Our starting design is a nanobody of 112 residues, modelled against a cupin from Pandoraea. The target sequence may represent just one domain of that protein.

Target: MTASSTPSLITFAPAQAGEAIFDHPAEARRVSGNPQRVTRPFYTDALGEFDCGEWTCEPGAWCIAFGPHRQEYFSIIEGRIRISDLEGNASEFGPGDACVIPAGFEGVFEVVEPVRKHFVMFERKAT

Starting nanobody: EVQLVESGGGLVQAGGSLRLSCVASGIDVEKTWMAWYRQPPGNERDWVATIVIEFSGYADSVKGRFTVSRDNAKNTLYLQMNSLEPEDTATYYCWDYRNDIWGQGTLVTVSS

Every structure and binding outcome here comes from computation, and none has been measured. Residues are numbered sequentially along each chain, without an antibody numbering scheme.

The nanobody meets the target with all three CDR loops and some framework. In CDR1, Trp33 rests against the target's Cys63 and Ala65, and Lys31 forms a salt bridge with the target's Glu87. From CDR2, Val52, Ile53 and Phe55 cover a hydrophobic patch made of the target's Val31, Cys63, Leu86 and Val108, while Thr50 hydrogen-bonds to the backbone of its Ala28.

Framework Trp47 lies against the target's helical Glu27 and Ala28, with the binder's Asp60 close to the like charge of Glu27. In CDR3, Tyr97 leans on the target's Ala65 and Glu106, and Arg98 pairs with that same glutamate.

## Candidate 1: position 97

We begin in CDR3 with Tyr97His, and the modelled interaction gets stronger. Tyrosine lies against the target's Ala65 and Glu106, whereas histidine only grazes them in this model, so extra contact cannot explain the gain. Perhaps a smaller ring that can donate hydrogen bonds is more comfortable beside a carboxylate. This becomes the best design so far.

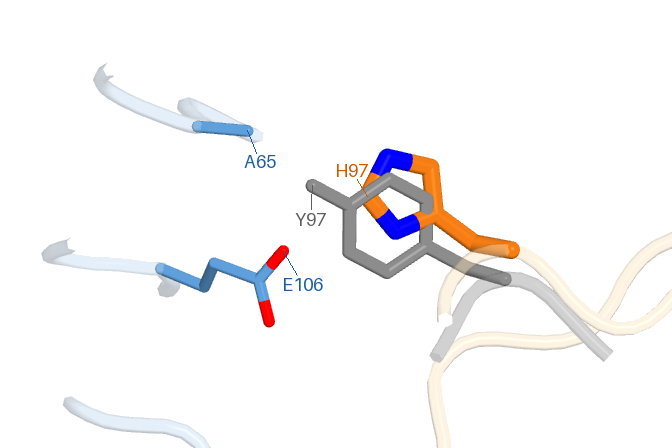
Tyr97His near the target's Ala65 and Glu106, with the old side chain in gray, the new one in orange and target residues in blue. Each close-up shows one of several predicted models, with close polar atoms joined by dashes; only those that persist from model to model count as bonds in the text.

## Candidate 2: position 30

Glu30Arg, in CDR1, is predicted to be neutral. Neither side chain makes lasting contact with the target, which probably explains why even reversing the charge matters so little. We keep the glutamate.

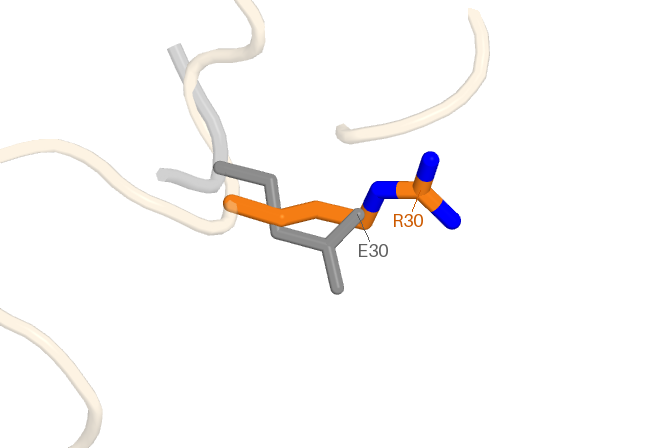
Glu30Arg, with no target residue near enough to be drawn.

## Candidate 3: position 31

Next door, Lys31Leu is predicted to diminish binding. In the best design so far, the lysine only brushes the target's Leu86 and Glu87, while leucine settles against Glu87. That closer contact puts a greasy group beside a charged one, plausibly a poorer match than a polar side chain. Lysine stays.

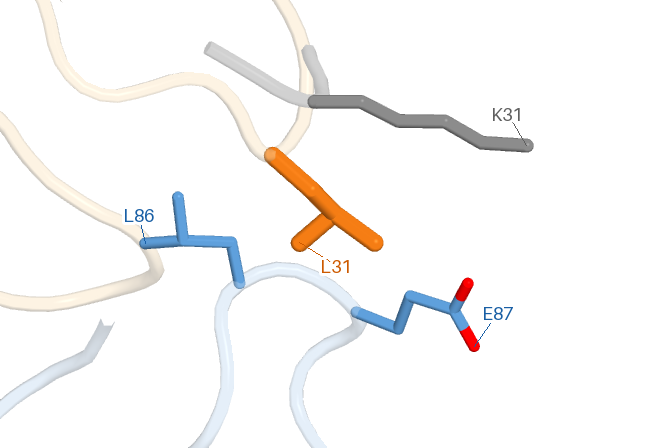
Lys31Leu beside the target's Leu86 and Glu87.

## Candidate 4: position 52

With Val52Ala in CDR2, the nanobody is predicted to bind much more weakly. Valine fits against Cys63 and Val108 on the target's strands, and with alanine the complex can no longer be modelled reliably. The likely lesson is that valine's two methyl groups fill space that this hydrophobic patch needs filled. We retain it.

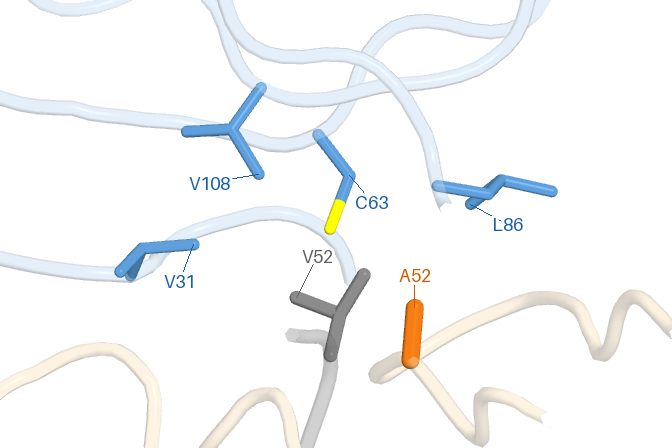
Val52Ala among the target's Val31, Cys63, Leu86 and Val108.

## Candidate 5: position 53

The neighboring replacement, Ile53Val, makes the modelled interaction weaker. Isoleucine reaches both Ser84 and Leu86 of the target, while valine, one carbon shorter, reaches only Leu86. The chemistry is still hydrophobic, so the cost seems to come from covering less surface. Isoleucine remains.

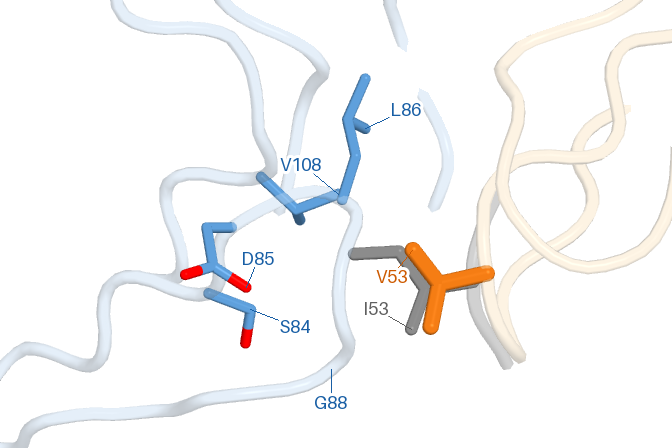
Ile53Val with the target's Ser84, Leu86 and Val108 among the surrounding residues.

## Candidate 6: positions 50, 53, 55 and 98

Thr50Ser + Ile53Leu + Phe55Tyr + Arg98His is predicted to be strongly deleterious. Yet the new contacts look reasonable. Ser50 preserves the hydrogen bond to the target's Ala28 backbone. Leu53 stays on the target's Leu86 and trades Ser84 for Asp85. Tyr55 still covers the target's Val31 and Val108 and adds a hydrogen bond to Glu110. His98 hydrogen-bonds to the target's Glu106, where the arginine has no stable contact in the best design so far.

Elsewhere, though, the binder's Trp33 loses touch with the target's Ala65. The fit may have shifted, but we cannot blame any one replacement, and we keep none. Notice that added hydrogen bonds do not guarantee a better prediction.

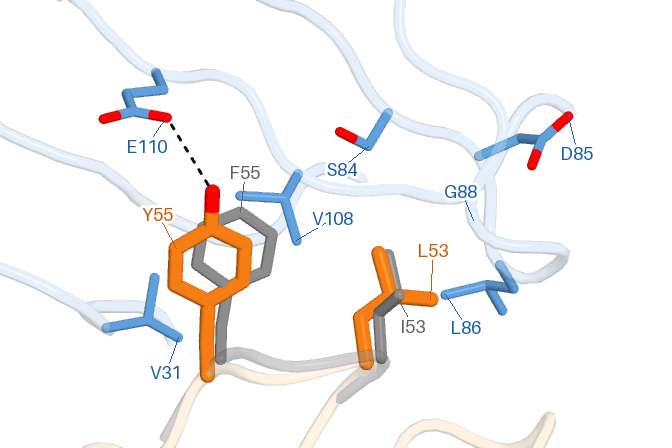
Ile53Leu and Phe55Tyr near the target's Val31, Ser84, Asp85, Leu86, Val108 and Glu110.

## Candidate 7: positions 50, 57, 97 and 98

For Thr50Trp + Gly57Met + His97Met + Arg98Tyr, the modelled interaction gets far weaker. No trustworthy placement of the nanobody emerges, so we can only reason from the old contacts. Thr50 bonds to the target's Ala28 backbone, and Gly57 skims the target's Arg30 and Val31. Large side chains at those positions might crowd the surface. The CDR3 replacements, where His97 makes light contact and Arg98 none that persists, could contribute too. The whole set is dropped.

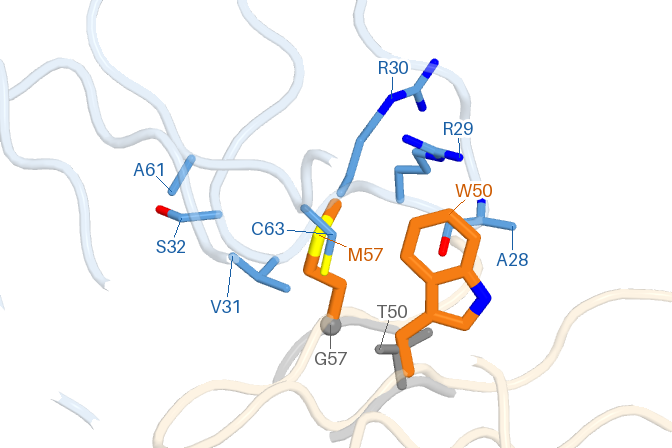
Thr50Trp and Gly57Met, laid onto the earlier design's pose, near the target's Ala28, Arg29, Arg30, Val31 and Cys63.

## Candidate 8: positions 53, 56, 57 and 59

Ile53Leu + Ser56Gly + Gly57Glu + Ala59Gly, all in CDR2, is predicted to diminish binding sharply. Again the binding arrangement is too uncertain to read. Of the original residues, Ile53 has firm contacts, with the target's Ser84 and Leu86, and the others lightly touch the target's Glu27, Arg30 or Val31. Removing one glycine and adding two may alter the loop's shape and flexibility, though the effects cannot be separated. The best design so far stands.

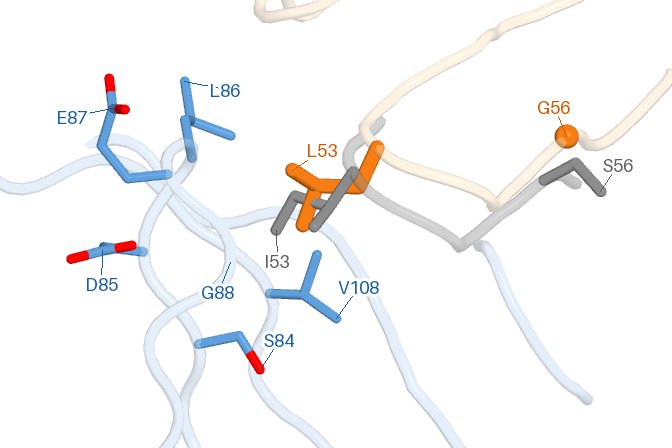
Ile53Leu and Ser56Gly, with the target's Ser84, Asp85, Leu86 and Val108 among the residues shown.

## Candidate 9: position 33

Back in CDR1, Trp33Gln is predicted to be highly deleterious. The tryptophan spans the target's Arg29, Cys63, Ile64 and Ala65, and glutamine holds on to Cys63 alone. A broad, rigid ring can bridge the helix and strand here, which a slim polar side chain apparently cannot. We keep tryptophan.

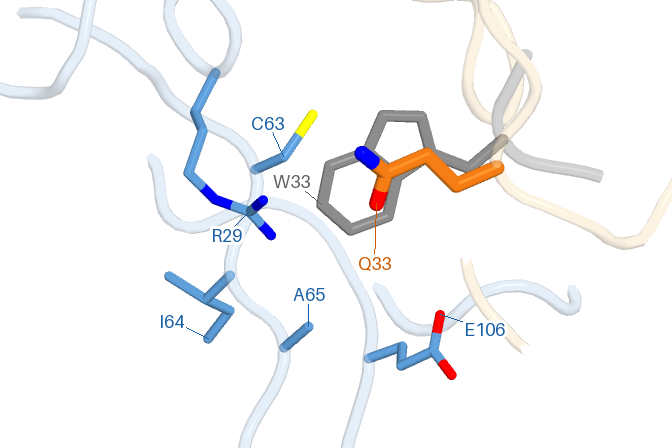
Trp33Gln against the target's Arg29, Cys63, Ile64 and Ala65.

## Candidate 10: position 32

One residue earlier, Thr32Ala is predicted to boost binding. Neither threonine nor alanine maintains contact with the target, so this position's contacts offer no explanation. An indirect effect on how CDR1 presents its neighbors is possible. Ala32 joins His97 in the best design so far.

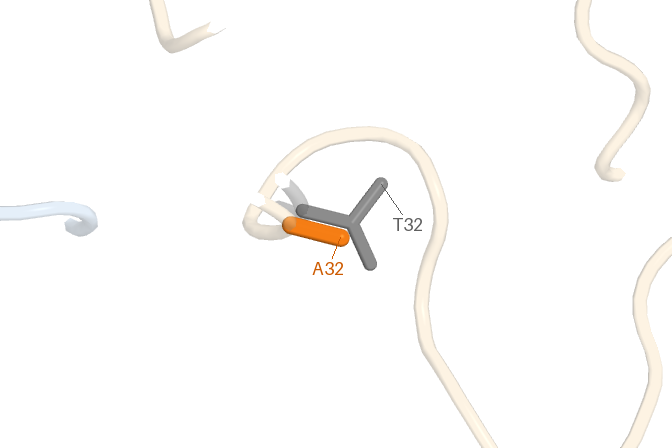
Thr32Ala, with no target residue within drawing range.

## Candidate 11: position 98

Arg98Lys leaves predicted binding essentially unchanged. In the model of the design carrying Ala32, the arginine forms a salt bridge with the target's Glu106, while lysine finds no regular partner. That bridge comes and goes between models, and losing it costs little, which suggests it bears little load. Arginine stays.

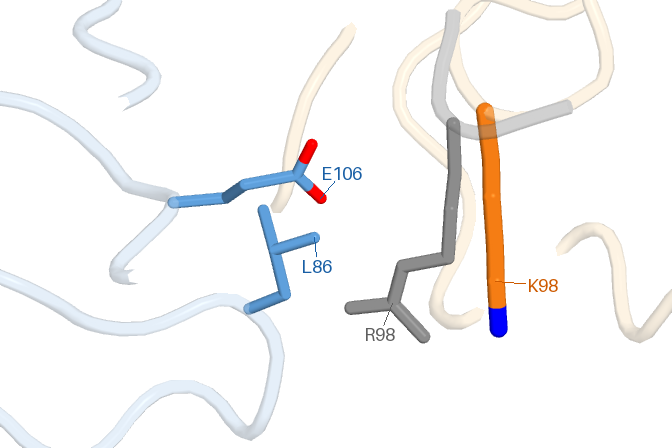
Arg98Lys near the target's Leu86 and Glu106.

## Candidate 12: position 97

When we make His97Ile, the nanobody is predicted to bind far more weakly. In the best design so far, histidine now hydrogen-bonds to the target's Glu106, and the isoleucine version yields no dependable model of the complex. Isoleucine cannot make that bond, and its branched shape may fit badly where a flat ring sits. Histidine is retained.

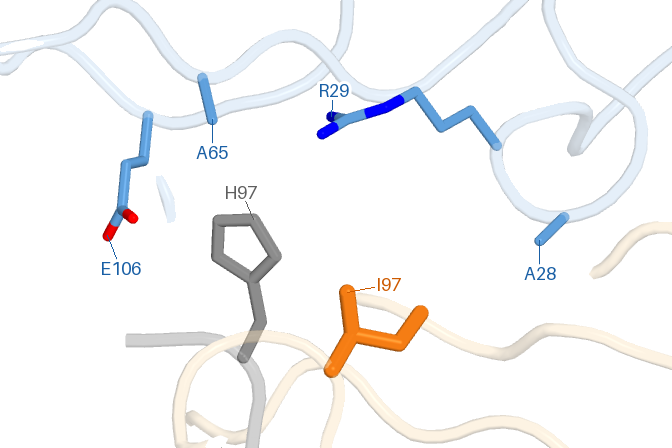
His97Ile near the target's Ala28, Arg29, Ala65 and Glu106.

## Candidate 13: position 55

With Phe55Leu in CDR2, the modelled interaction gets weaker. Both side chains lie against the target's Val31 and Val108, but the binder's Ile53 gains contact with Val108 and loses the target's Ser84. The aromatic ring may cover the two valines more fully and help hold its neighbor in place. We stay with phenylalanine.

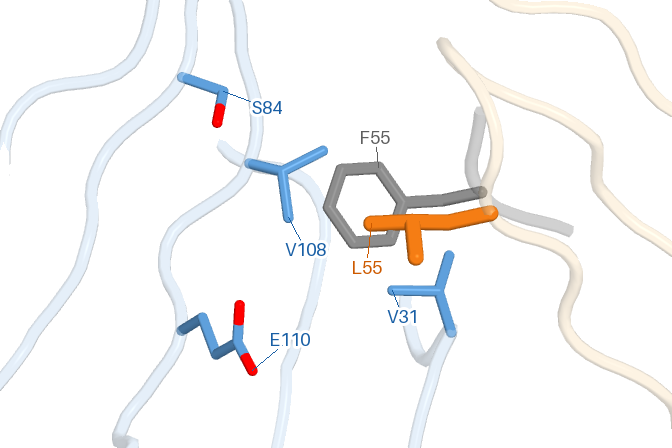
Phe55Leu beside the target's Val31, Ser84, Val108 and Glu110.

## Candidate 14: positions 30, 31, 56 and 98

Together, Glu30Arg + Lys31Asn + Ser56Gln + Arg98Lys are predicted to be beneficial. The binder's position 30 remains out of contact, and Gln56, like the serine, just grazes the target's Val31. Lys31, which by this stage pairs with the target's Glu87, gives way to an asparagine that only skims Leu86, Glu87 and Gly88. Lys98 gives up the salt bridge to the target's Glu106. Meanwhile, the binder's Ile53 extends its contact to the target's Val108.

So the prediction improves even as salt bridges disappear, perhaps through a snugger hydrophobic fit. Glu30Arg and Arg98Lys are each neutral alone, and the other two are never tested singly, so the credit belongs to the set. All four enter the best design so far.

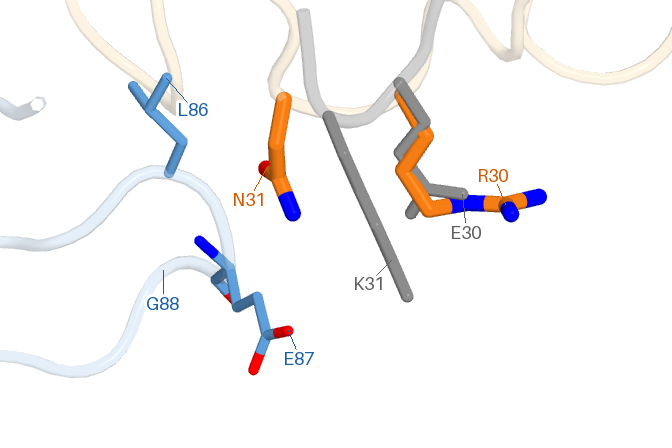
Lys31Asn and Glu30Arg, shown with the target's Leu86, Glu87 and Gly88.

## Candidate 15: position 97

His97Gln is predicted to diminish binding. The hydrogen bond to the target's Glu106 disappears, leaving glutamine in only faint contact with Ala65 and Glu106. The binder's Asn31 picks up a hydrogen bond to the target's Leu86 backbone, evidently without making up the difference. Polarity alone seems insufficient, and histidine's compact ring may aim its donor better. We keep it.

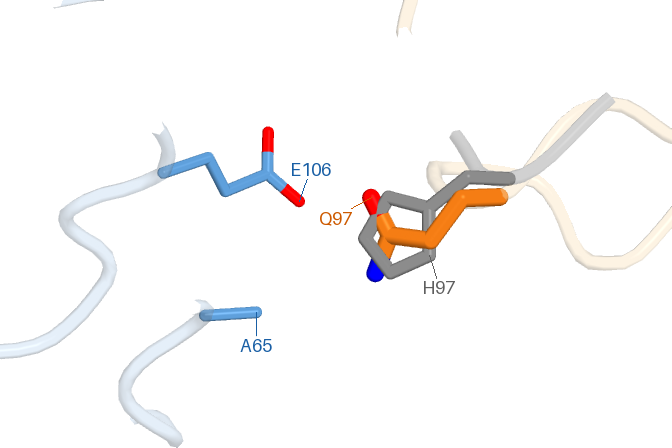
His97Gln next to the target's Ala65 and Glu106.

## Candidate 16: position 53

Ile53Gln makes the modelled interaction much weaker. Isoleucine nestles against the target's Ser84, Leu86 and Val108, whereas glutamine hydrogen-bonds to Ser84 and the backbone of Asp85. The binder's Trp33 also gains contact with the target's Leu86, and Phe55 with its Glu110. These additions seem a poor exchange for hydrophobic burial, especially since polar groups must shed water to pair up. Isoleucine stays.

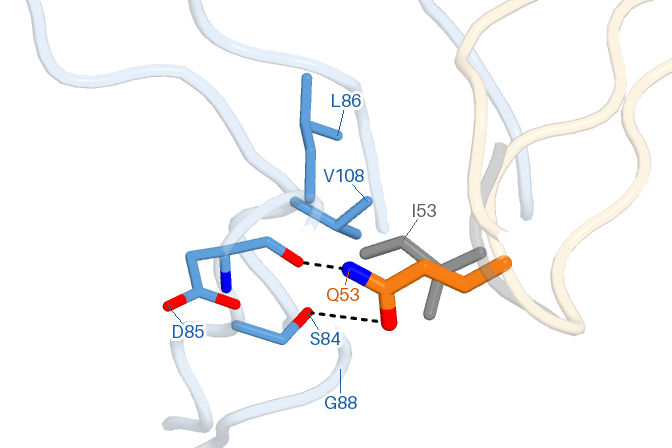
Ile53Gln among the target's Ser84, Asp85, Leu86, Gly88 and Val108.

## The resulting design

The overall best is candidate 14, carrying Glu30Arg + Lys31Asn + Thr32Ala + Ser56Gln + Tyr97His + Arg98Lys. It is predicted to bind much more tightly than the starting nanobody, and its interface is modelled with confidence.

Final nanobody: EVQLVESGGGLVQAGGSLRLSCVASGIDVRNAWMAWYRQPPGNERDWVATIVIEFQGYADSVKGRFTVSRDNAKNTLYLQMNSLEPEDTATYYCWDHKNDIWGQGTLVTVSS

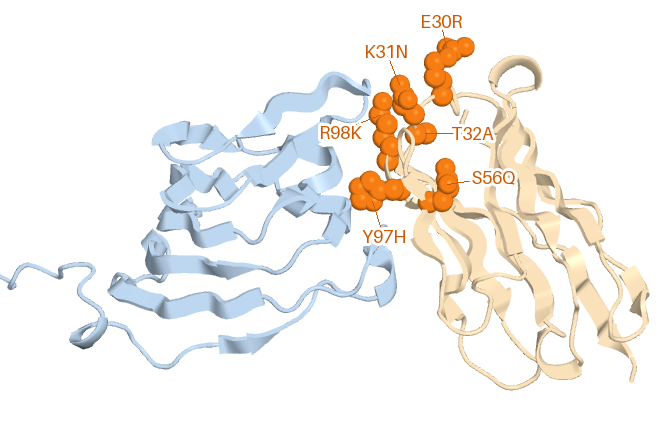
The whole final complex, with the target in pale blue, the binder in pale orange and side chains that differ from the start as orange spheres.

So what does this target want? The predictions favor a closely fitted hydrophobic core. That means a broad tryptophan at binder position 33 across the target's Arg29 and Cys63 to Ala65, and valine at 52 against its Cys63 and Val108. It also means isoleucine at 53 over the target's Ser84, Leu86 and Val108, and phenylalanine at 55 on its Val31 and Val108. The binder's Trp47 and Thr50 hold the helix around the target's Ala28 in both the first and final designs, though neither is tested alone.

Beside the target's Glu106, the predictions prefer histidine at binder position 97 to tyrosine, glutamine or isoleucine. At the edge they favor alanine over threonine at 32 and a polar residue over leucine at 31, and the salt bridges from 31 and 98 appear dispensable. Above all, they argue against shrinking the core side chains or trading their hydrophobic contact for hydrogen bonds.